Biochemist: The target is human nucleoredoxin-like protein 2 (NXNL2): MVDILGERHLVTCKGATVEAEAALQNKVVALYFAAARCAPSRDFTPLLCDFYTALVAEARRPAPFEVVFVSADGSSQEMLDFMRELHGAWLALPFHDPYRHELRKRYNVTAIPKLVIVKQNGEVITNKGRKQIRERGLACFQDWVEAADIFQNFSV

The starting antibody Fv is: VH: QVQLVQSGAEVKKPGSSVKVSCKASGGTFSSYAIHWVRQAPGQGLEWMGEIIPIFGTADYNQRFKGRVTITADESTSTAYMELSSLRSEDTAVYYCARDSEYYDWAFDIWGQGTLVTVSS VL: DIVMTQTPLSLSVTPGQPASISCRSSQSLLYSDGETYLHWYLQKPGQSPQLLIYEVSNRFSGVPDRFSGSGSGTDFTLKISRVEAEDVGVYYCMQSTEYPWTFGQGTKLEIK

This is the structural model for those sequences.
């Protein structure tokens, strides 16, 4: 994730800070644009949580997958409450990081929720991650990892 | 079912401003972009700009920069387009339109249009 | 800006006959995600535009199957297999691959 998140820090729902490079290296990354007050975001987030949990948190050999939440919430507290209530054990940009706006512009996000699946260099694998998860469930991840050229080069 | 209802027709003098409203009903107003598109008499469609209320940001077609301001009020589910320094060539029907995540970057719902006539 | 060019600008069709409208862009509409964001709208007389086809070939909800879209890259076509009286109006293509979003100049369809 060097090209788009580089030397930035990410946060967990518990407020712990992690370095983006260390957390995201050699993974398929999903940029998740959402907000707590958006009913469609609240409807989708549990489905994304189930997807993530099956691939990463409860898997014996975790898939090379990470979610970075890009919040459109109105306050840091709203963001953290949303993450604690509905999100999986993934990461987020800090609420006060203005890079949230740069990512929205870079990926031309005009509506939320939006799940953009990206390669390590920030190139888009798909803008339709939400639709693919709804229609194909876990099967869509195989297509993403093949497009990213990561999984086929490493044993997990 | 989402509907977009616009304010009524306006007659304005050159050099003045007009502010057109677009009220949404149904759905979650803040989660999608509201776009503004105009149509001069007998002519085609021209994209003016957009606002995404939940991000609090507006983006404009550079052809209108400095004259157009697009805003939204989440509490009333209403978007606004204000065009300043009006000229006779600004006479047009002004539409608002929705861009939702289901039809990525297409306008699935349009307002009824607002005729703005600029004449002395 | 991406220029969208429609041909013909006017089309007069006998009811029941097919119609075909071409839309050409000044550069490829293929986006980096492998999708093409080319859409078709119909503006019936006195009405707002309405979405017919999104992303080249997908019919919007409630659009009759006599409407179909095709194309790739820079060349796109809207076809009506059998024109009906209710199909009169102006047809617009639009691209949303790149800002500013731009429309074709329109094709007026009339009944002979």
């Amino acid at each position: 994730m060097v090209d788009i998140l580089g030397e930035r820090h990410l946060v967990t729902c518990k407020g712990a800070t992690v370095e983006a490079e260390a957390a995201l290296q050699n993974k398929v990354v999903a940029l998740y644009f959402a907000a707590a007050r958006c009913a469609p975001s609240r409807d989708f987030t549990p489905l994304l949580c189930d997807f993530y949990t099956a691939l990463v948190a409860e898997a014996r050999r975790p898939a090379p997958f990470e979610v970075v939440f890009v919040s459109a919430d109105g306050s840091s507290q709203e963001m953290l409450d949303f993450m604690r209530e509905l999100h999986g054990a993934w990461l987020a940009l800090p609420f006060h990081d203005p890079y949230r706006h740069e990512l929205r512009k870079r990926y031309n996000v005009t509506a939320i929720p939006k799940l953009v699946i990206v390669k390590q260099n920030g190139e888009v694998i798909t803008n339709k991650g939400r639709k693919q998860i709804r229609e194909r469930g876990l099967a869509c991840f195989q297509d993403w990892v093949e497009a990213a050229d990561i999984f086929q080069n490493f044993s997990v | 079912q989402v509907q977009l209802v616009q304010s009524g027709a306006e007659v304005k003098k050159p050099g003045s401003s007009v502010k057109v409203s677009c009220k949404a009903s149904g759905g979650t107003f803040s989660s999608y972009a509201i776009h503004w598109v105009r149509q001069a008499p007998g002519q085609g469609l021209e994209w003016m700009g957009e606002i995404i209320p939940i991000f609090g940001t507006a983006d404009y077609n550079q052809r209108f920069k400095g004259r157009v301001t697009i805003t939204a009020d989440e509490s009333t589910s209403t978007a606004y387009m204000e065009l300043s320094s009006l000229r006779s060539e600004d006479t047009a029907v002004y539409y608002c339109a929705r861009d939702s995540e289901y039809y990525d970057w297409a306008f699935d719902i349009w307002g009824q249009g607002t005729l703005v006539t600029v004449s002395s | 800006d991406i220029v969208m060019t429609q041909t013909p600008l006017s089309l007069s069709v006998t009811p029941g006959q097919p119609a075909s409208i071409s839309c050409r862009s000044s550069q490829s509409l293929l986006y980096s995600d492998g999708e093409t964001y080319l859409h078709w709208y119909l503006q019936k007389p006195g009405q707002s535009p309405q979405l017919l086809i999104y992303e080249v070939s997908n019919r919007f909800s409630g659009v009759p199957d006599r409407f179909s879209g095709s194309g790739s890259g820079t060349d796109f076509t809207l076809k009506i297999s059998r024109v009906e009286a209710e199909d009169v109006g102006v047809y617009y293509c639009m691209q949303s691959t790149e800002y500013p979003w731009t429309f074709g100049q329109g094709t007026k369809l009339e009944i002979k």

Structural biologist: All structures and binding changes here are computed, and none has been checked by experiment.

Biochemist: Numbering each chain sequentially, what does heavy-chain W105L do?

Structural biologist: Trp105, in CDR-H3, lies against target Asn108 and Thr110, hydrogen-bonding to the Asn108 backbone and to Thr110. With leucine, computed binding goes down sharply, and the starting design remains the incumbent. The antibody cannot be placed reliably, so there are no new contacts to interpret. Leucine probably fails to replace the indole's broad surface and hydrogen-bond donor.

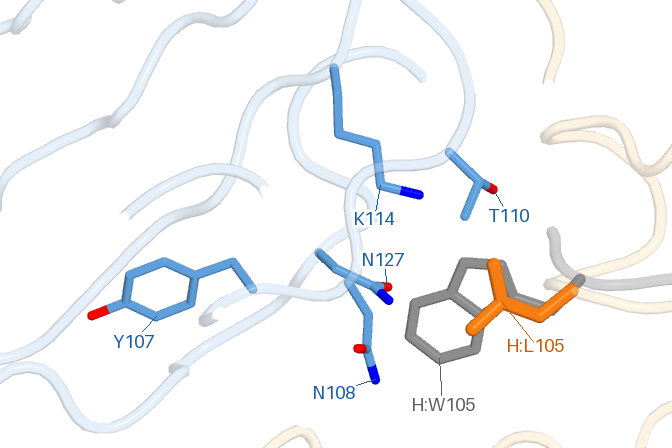
Heavy-chain W105L near target Asn108 and Thr110, with the old side chain gray, the new one orange and target residues blue. Here and below, any dashes link polar atoms that lie close in one sampled model; the description keeps to bonds found in a majority of the models.

Biochemist: What about light-chain T97I/Y99L/W101Y?

Structural biologist: Of these CDR-L3 residues, only Tyr99 consistently touches the target, hydrogen-bonding to Asn108. Predicted affinity rises, and this design becomes the incumbent. Leu99 only grazes Asn108, while Tyr101 takes over the hydrogen bond and Ile97 makes no lasting contact. Light-chain Tyr31 and Ser32 also gain contacts with target Val124 and Glu123. Position 101 may present a hydroxyl more favorably, but no single mutation can be credited.

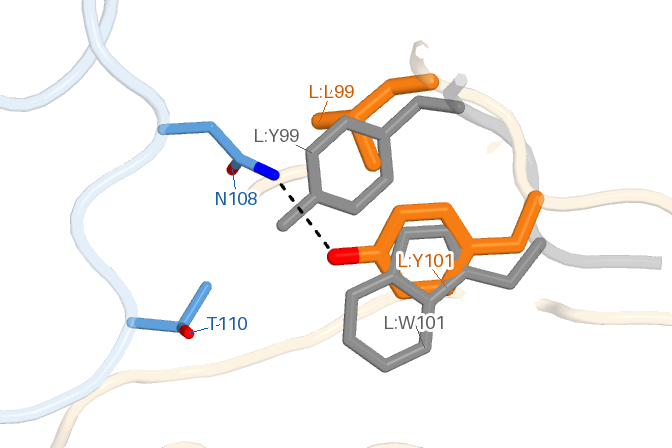
Light-chain Y99L/W101Y beside target Asn108 and Thr110.

Biochemist: How does heavy-chain E50V fare with light-chain I97T/L99W?

Structural biologist: Glu50, in CDR-H2, brushes target Asn108 and Thr110, Leu99 brushes Asn108, and Ile97 has no regular partner. The design scores below the incumbent. Val50 and Thr97 make no stable target contact, Trp99 touches only lightly, and the recently gained contacts with target Glu123 and Val124 disappear. Losing an acid near a basic target surface could contribute, though the three effects are inseparable.

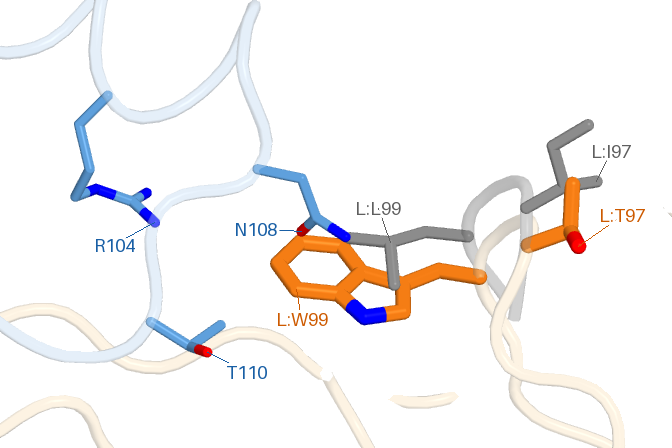
Light-chain I97T/L99W with target Arg104, Asn108 and Thr110.

Biochemist: And heavy-chain S31H/W105Q?

Structural biologist: Ser31, in CDR-H1, pairs backbone to backbone with target Ile112, while Trp105 covers target Asn108 and Thr110. The combination is predicted to be strongly deleterious. His31 keeps the backbone bond and adds contacts with target Cys38 and Pro40. Gln105 still hydrogen-bonds to Asn108, but heavy-chain Asp104 loses its salt bridge to target Lys114. Given W105L, I suspect the missing indole, whose bulk hydrogen bonds may not make up for.

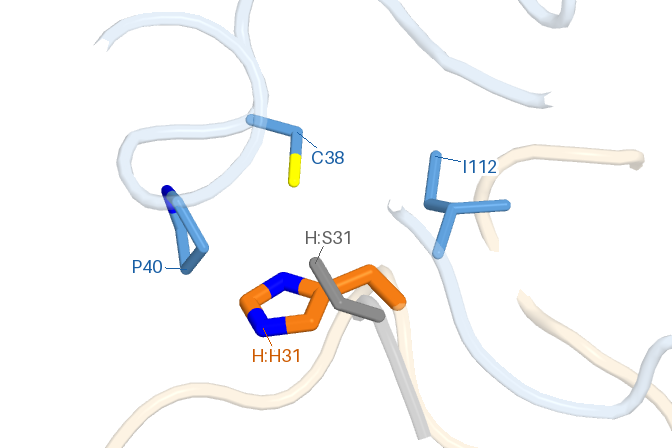
Heavy-chain S31H among target Cys38, Pro40 and Ile112.

Biochemist: What happens with heavy-chain T57E plus light-chain L99W?

Structural biologist: Thr57, in CDR-H2, only just reaches target Arg104, as Leu99 does target Asn108. Computed binding is essentially unchanged, so the incumbent stays. Yet Glu57 forms a salt bridge with Arg104 and a hydrogen bond with target His101, and Trp99 hydrogen-bonds to Asn108. Those added contacts don't explain the tie, although the two mutations might offset each other.

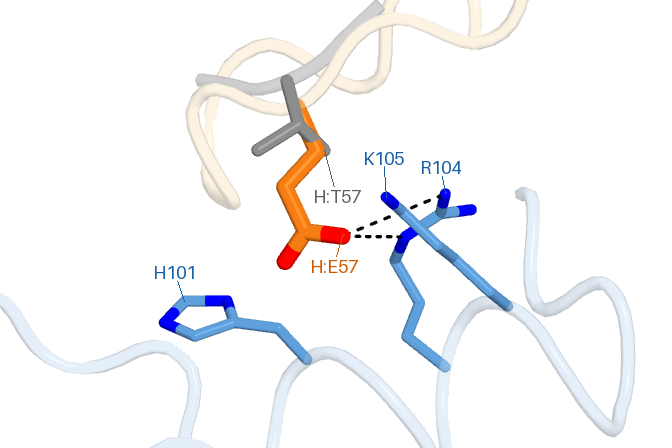
Heavy-chain T57E with target His101, Arg104 and Lys105.

Biochemist: What does heavy-chain Y103S do?

Structural biologist: Tyr103 sits in CDR-H3 without a persistent target contact. The mutation is predicted to be neutral and is not kept. Serine finds no partner either, which suggests that this side chain contributes little, even though its neighbors in the loop meet the target.

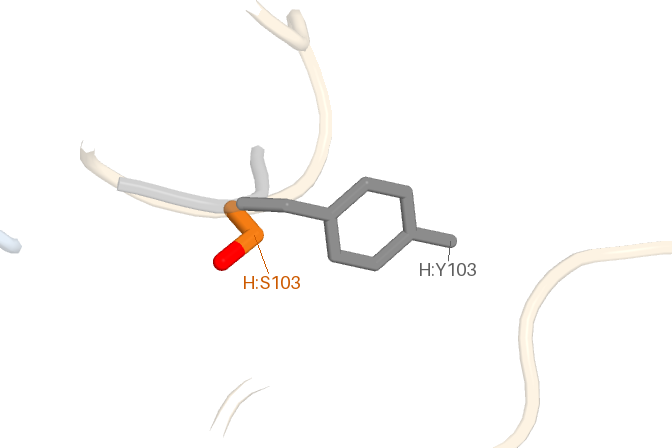
Heavy-chain Y103S, with no target residue near enough to draw.

Biochemist: How about heavy-chain T28D/T57E?

Structural biologist: Thr28, in CDR-H1, has no settled contact, and Thr57 skims target Arg104. Computed binding goes up, and both mutations carry forward. Asp28 rests against target Pro40, while Glu57 again engages target His101 and Arg104. Glutamate plausibly supplies reach and complementary charge, and aspartate may suit the start of the helix at Pro40, where backbone amides are typically exposed. This design alone cannot divide the credit.

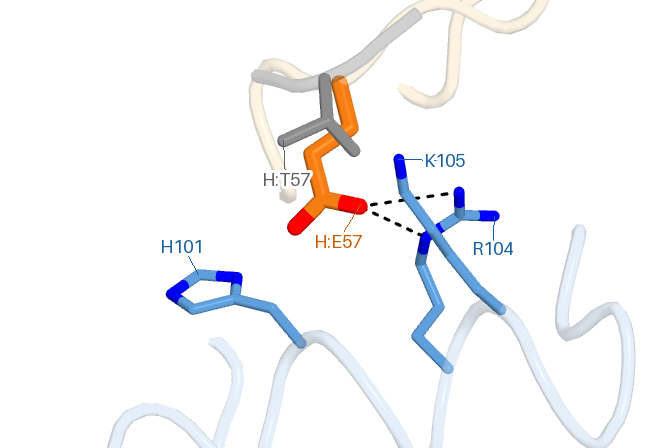
Heavy-chain T57E beside target His101, Arg104 and Lys105.

Biochemist: What comes of heavy-chain I54V?

Structural biologist: Ile54, in CDR-H2, nestles among target Ala35, Arg37, Cys38, Ala72 and Ile112. The design scores level with the incumbent, which stays. Valine gives up Ala35 but retains Cys38, Ala72 and Ile112, and its backbone hydrogen-bonds to Arg37. The patch appears to accept either branched hydrophobic residue.

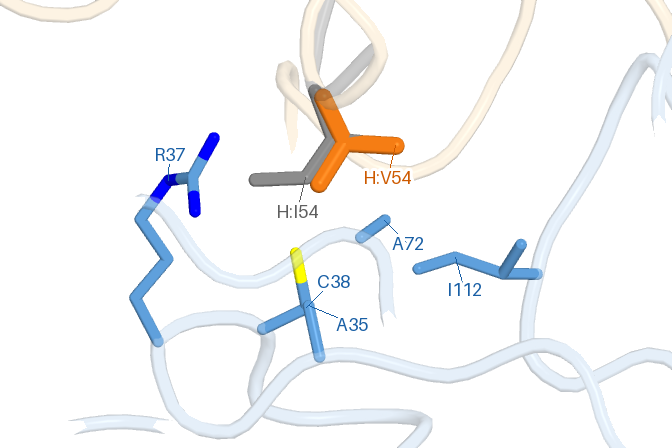
Heavy-chain I54V among target Ala35, Arg37, Cys38, Ala72 and Ile112.

Biochemist: And heavy-chain D28T/E57T/W105F?

Structural biologist: On the target, Asp28 touches Pro40, Glu57 holds His101 and Arg104, and Trp105 spans Asn108, Thr110 and Asn127. Predicted affinity falls steeply, and no trustworthy binding arrangement emerges. The two threonines merely restore the previous incumbent, so W105F is the likely cause of that uncertainty. Phenylalanine is aromatic, but it is smaller and lacks the indole NH that can donate to the Asn108 backbone.

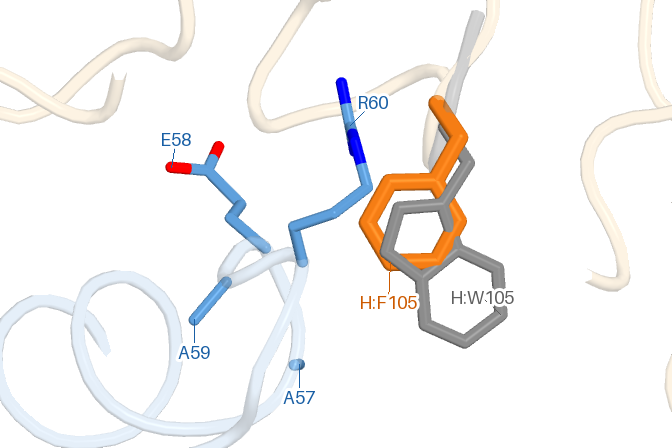
Heavy-chain W105F, with the old binder overlaid on the new pose, near target Ala57, Glu58, Ala59 and Arg60.

Biochemist: What about heavy-chain E57Q alone?

Structural biologist: Glu57 hydrogen-bonds to target His101 and pairs with the charge of target Arg104. Computed binding goes down slightly, so glutamate stays. Glutamine hydrogen-bonds to Arg104 but loses His101 and the salt bridge, and heavy-chain Asp59 loses its own bridge to Arg104. Since the two side chains are similar in size, this suggests a modest benefit from negative charge.

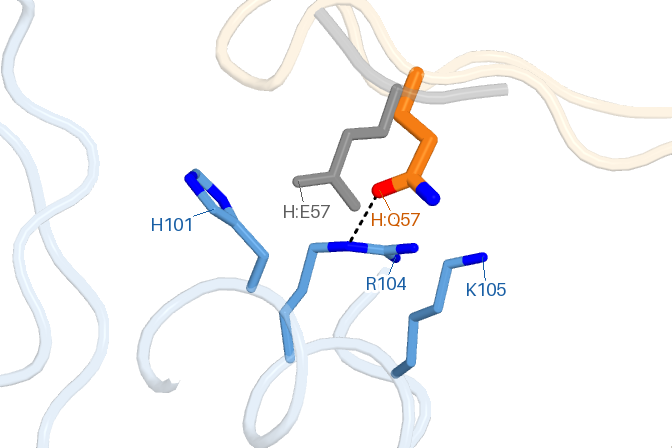
Heavy-chain E57Q near target His101, Arg104 and Lys105.

Biochemist: How does heavy-chain F55W do with light-chain L99W?

Structural biologist: Phe55, in CDR-H2, sits against target Ala72, Arg104 and Ile112, and Leu99 grazes target Asn108. The pair scores slightly below the incumbent. Trp55 adds target Phe33, Arg100 and His101 but leaves Ile112, while Trp99 engages target Lys105 and Asn108. Meanwhile, heavy-chain Ile54 loses target Ala35, Ala72 and Ile112. The larger ring at 55 may dislodge its neighbor, though L99W could share responsibility.

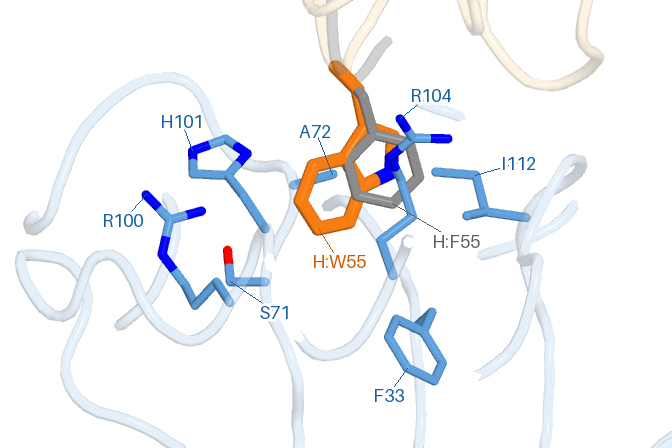
Heavy-chain F55W with target Phe33, Ala72, Arg100, His101, Arg104 and Ile112.

Biochemist: What happens with heavy-chain I52L/I54V?

Structural biologist: Ile52, also in CDR-H2, touches target Thr110, and Ile54 occupies the patch around target Cys38, Ala72 and Ile112. The pair is predicted to be beneficial and becomes the incumbent. Leu52 reaches target Val109 as well as Thr110, Val54 again makes its backbone bond to target Arg37, and heavy-chain Phe55 gains target Phe33. Because I54V alone is neutral, the gain probably comes from leucine's different branching, alone or together with the smaller valine.

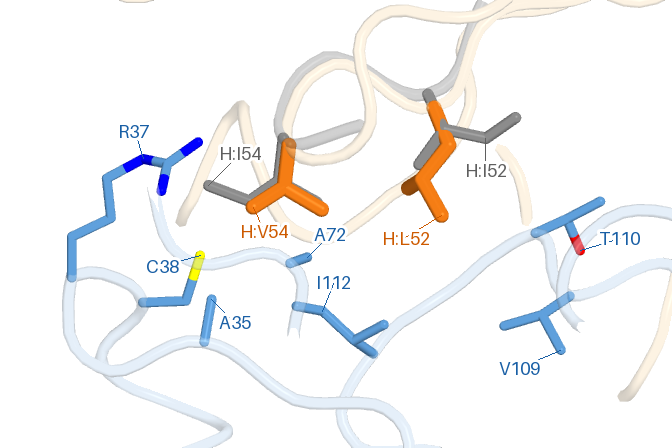
Heavy-chain I52L/I54V with target Arg37, Cys38, Ala72, Val109, Thr110 and Ile112.

Biochemist: And heavy-chain D99T?

Structural biologist: Asp99, in CDR-H3, touches and hydrogen-bonds to target Thr110. Predicted affinity holds about steady, and the mutation is not adopted. Threonine keeps the contact without the hydrogen bond, so that bond seems dispensable. Target Lys128 also trades a salt bridge with heavy-chain Asp104 for one with light-chain Glu35.

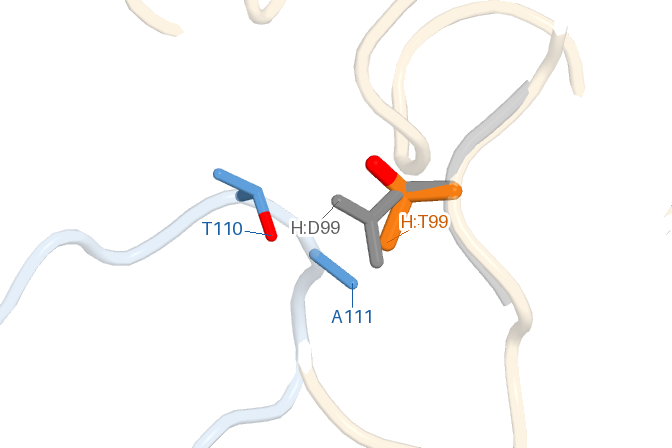
Heavy-chain D99T beside target Thr110 and Ala111.

Biochemist: What does heavy-chain S31M/A33L/D104Q do?

Structural biologist: In CDR-H1, Ser31 and Ala33 pair with the backbones of target Ile112 and Thr110, while Asp104 in CDR-H3 bridges target Lys114 and Lys128. The design scores far below the incumbent. Both backbone bonds survive, with Met31 adding target Cys38 and Leu33 adding target Val109. Gln104 hydrogen-bonds to Lys114, but both salt bridges are gone. Heavy-chain Asp28 also loses target Ala39 and Pro40, and heavy-chain Leu52 loses Thr110. Lost charge, crowding around CDR-H1 or both could be responsible.

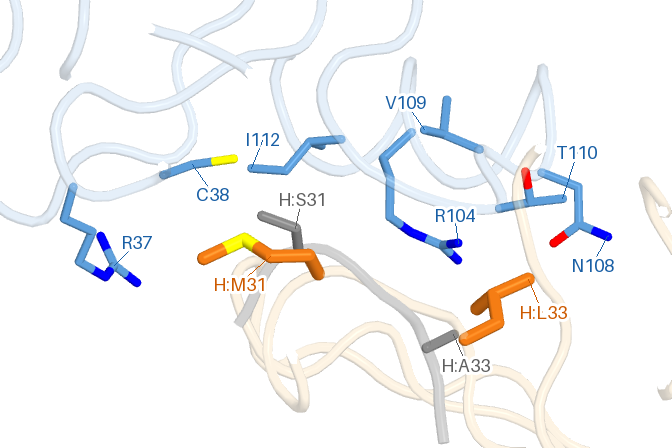
Heavy-chain S31M/A33L with target Cys38, Val109, Thr110 and Ile112.

Biochemist: Which design is best overall?

Structural biologist: It carries heavy-chain T28D/I52L/I54V/T57E and light-chain T97I/Y99L/W101Y. Its predicted binding is far above the starting design's, and its interface is modeled with confidence. The sequence is: VH: QVQLVQSGAEVKKPGSSVKVSCKASGGDFSSYAIHWVRQAPGQGLEWMGEILPVFGEADYNQRFKGRVTITADESTSTAYMELSSLRSEDTAVYYCARDSEYYDWAFDIWGQGTLVTVSS VL: DIVMTQTPLSLSVTPGQPASISCRSSQSLLYSDGETYLHWYLQKPGQSPQLLIYEVSNRFSGVPDRFSGSGSGTDFTLKISRVEAEDVGVYYCMQSIELPYTFGQGTKLEIK

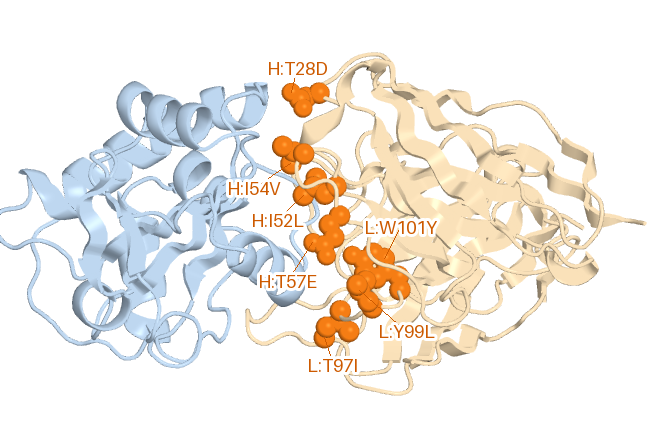
The whole final complex, with the target pale blue, the binder pale orange and side chains that differ from the start as orange spheres.

Biochemist: So what does this target want from a binder?

Structural biologist: Above all, the predictions favor tryptophan at heavy-chain 105, covering target Asn108 and Thr110. Every design that replaces it, with leucine, glutamine or phenylalanine, scores far lower. Heavy-chain 31 and 33 pair with the target backbone, and small residues look safest there, although larger ones appear only alongside other mutations.

In CDR-H2, they favor hydrophobic residues of moderate size: heavy-chain Leu52 against target Val109 and Thr110, Val54 against target Cys38, Ala72 and Ile112, and Phe55 against target Phe33, Ala72 and Arg104.

Around that core, they favor acids facing the target's basic residues. Heavy-chain Asp104 bridges target Lys114 and Lys128, and heavy-chain Glu50 and Asp59 bridge target Arg104. Glutamate is slightly preferred to glutamine at heavy-chain 57, though its contacts are not evident in the final model. Heavy-chain Asp28, bonding to the target Ala39 backbone, and light-chain Tyr101, bonding to target Asn108, each belong to a favored combination.

Heavy-chain 99 and 103 tolerate the substitutions tried, while light-chain Trp99 features in no improved design. The predictions argue against removing the heavy-chain indole, neutralizing the acids that form salt bridges, or adding bulk merely to gain contacts.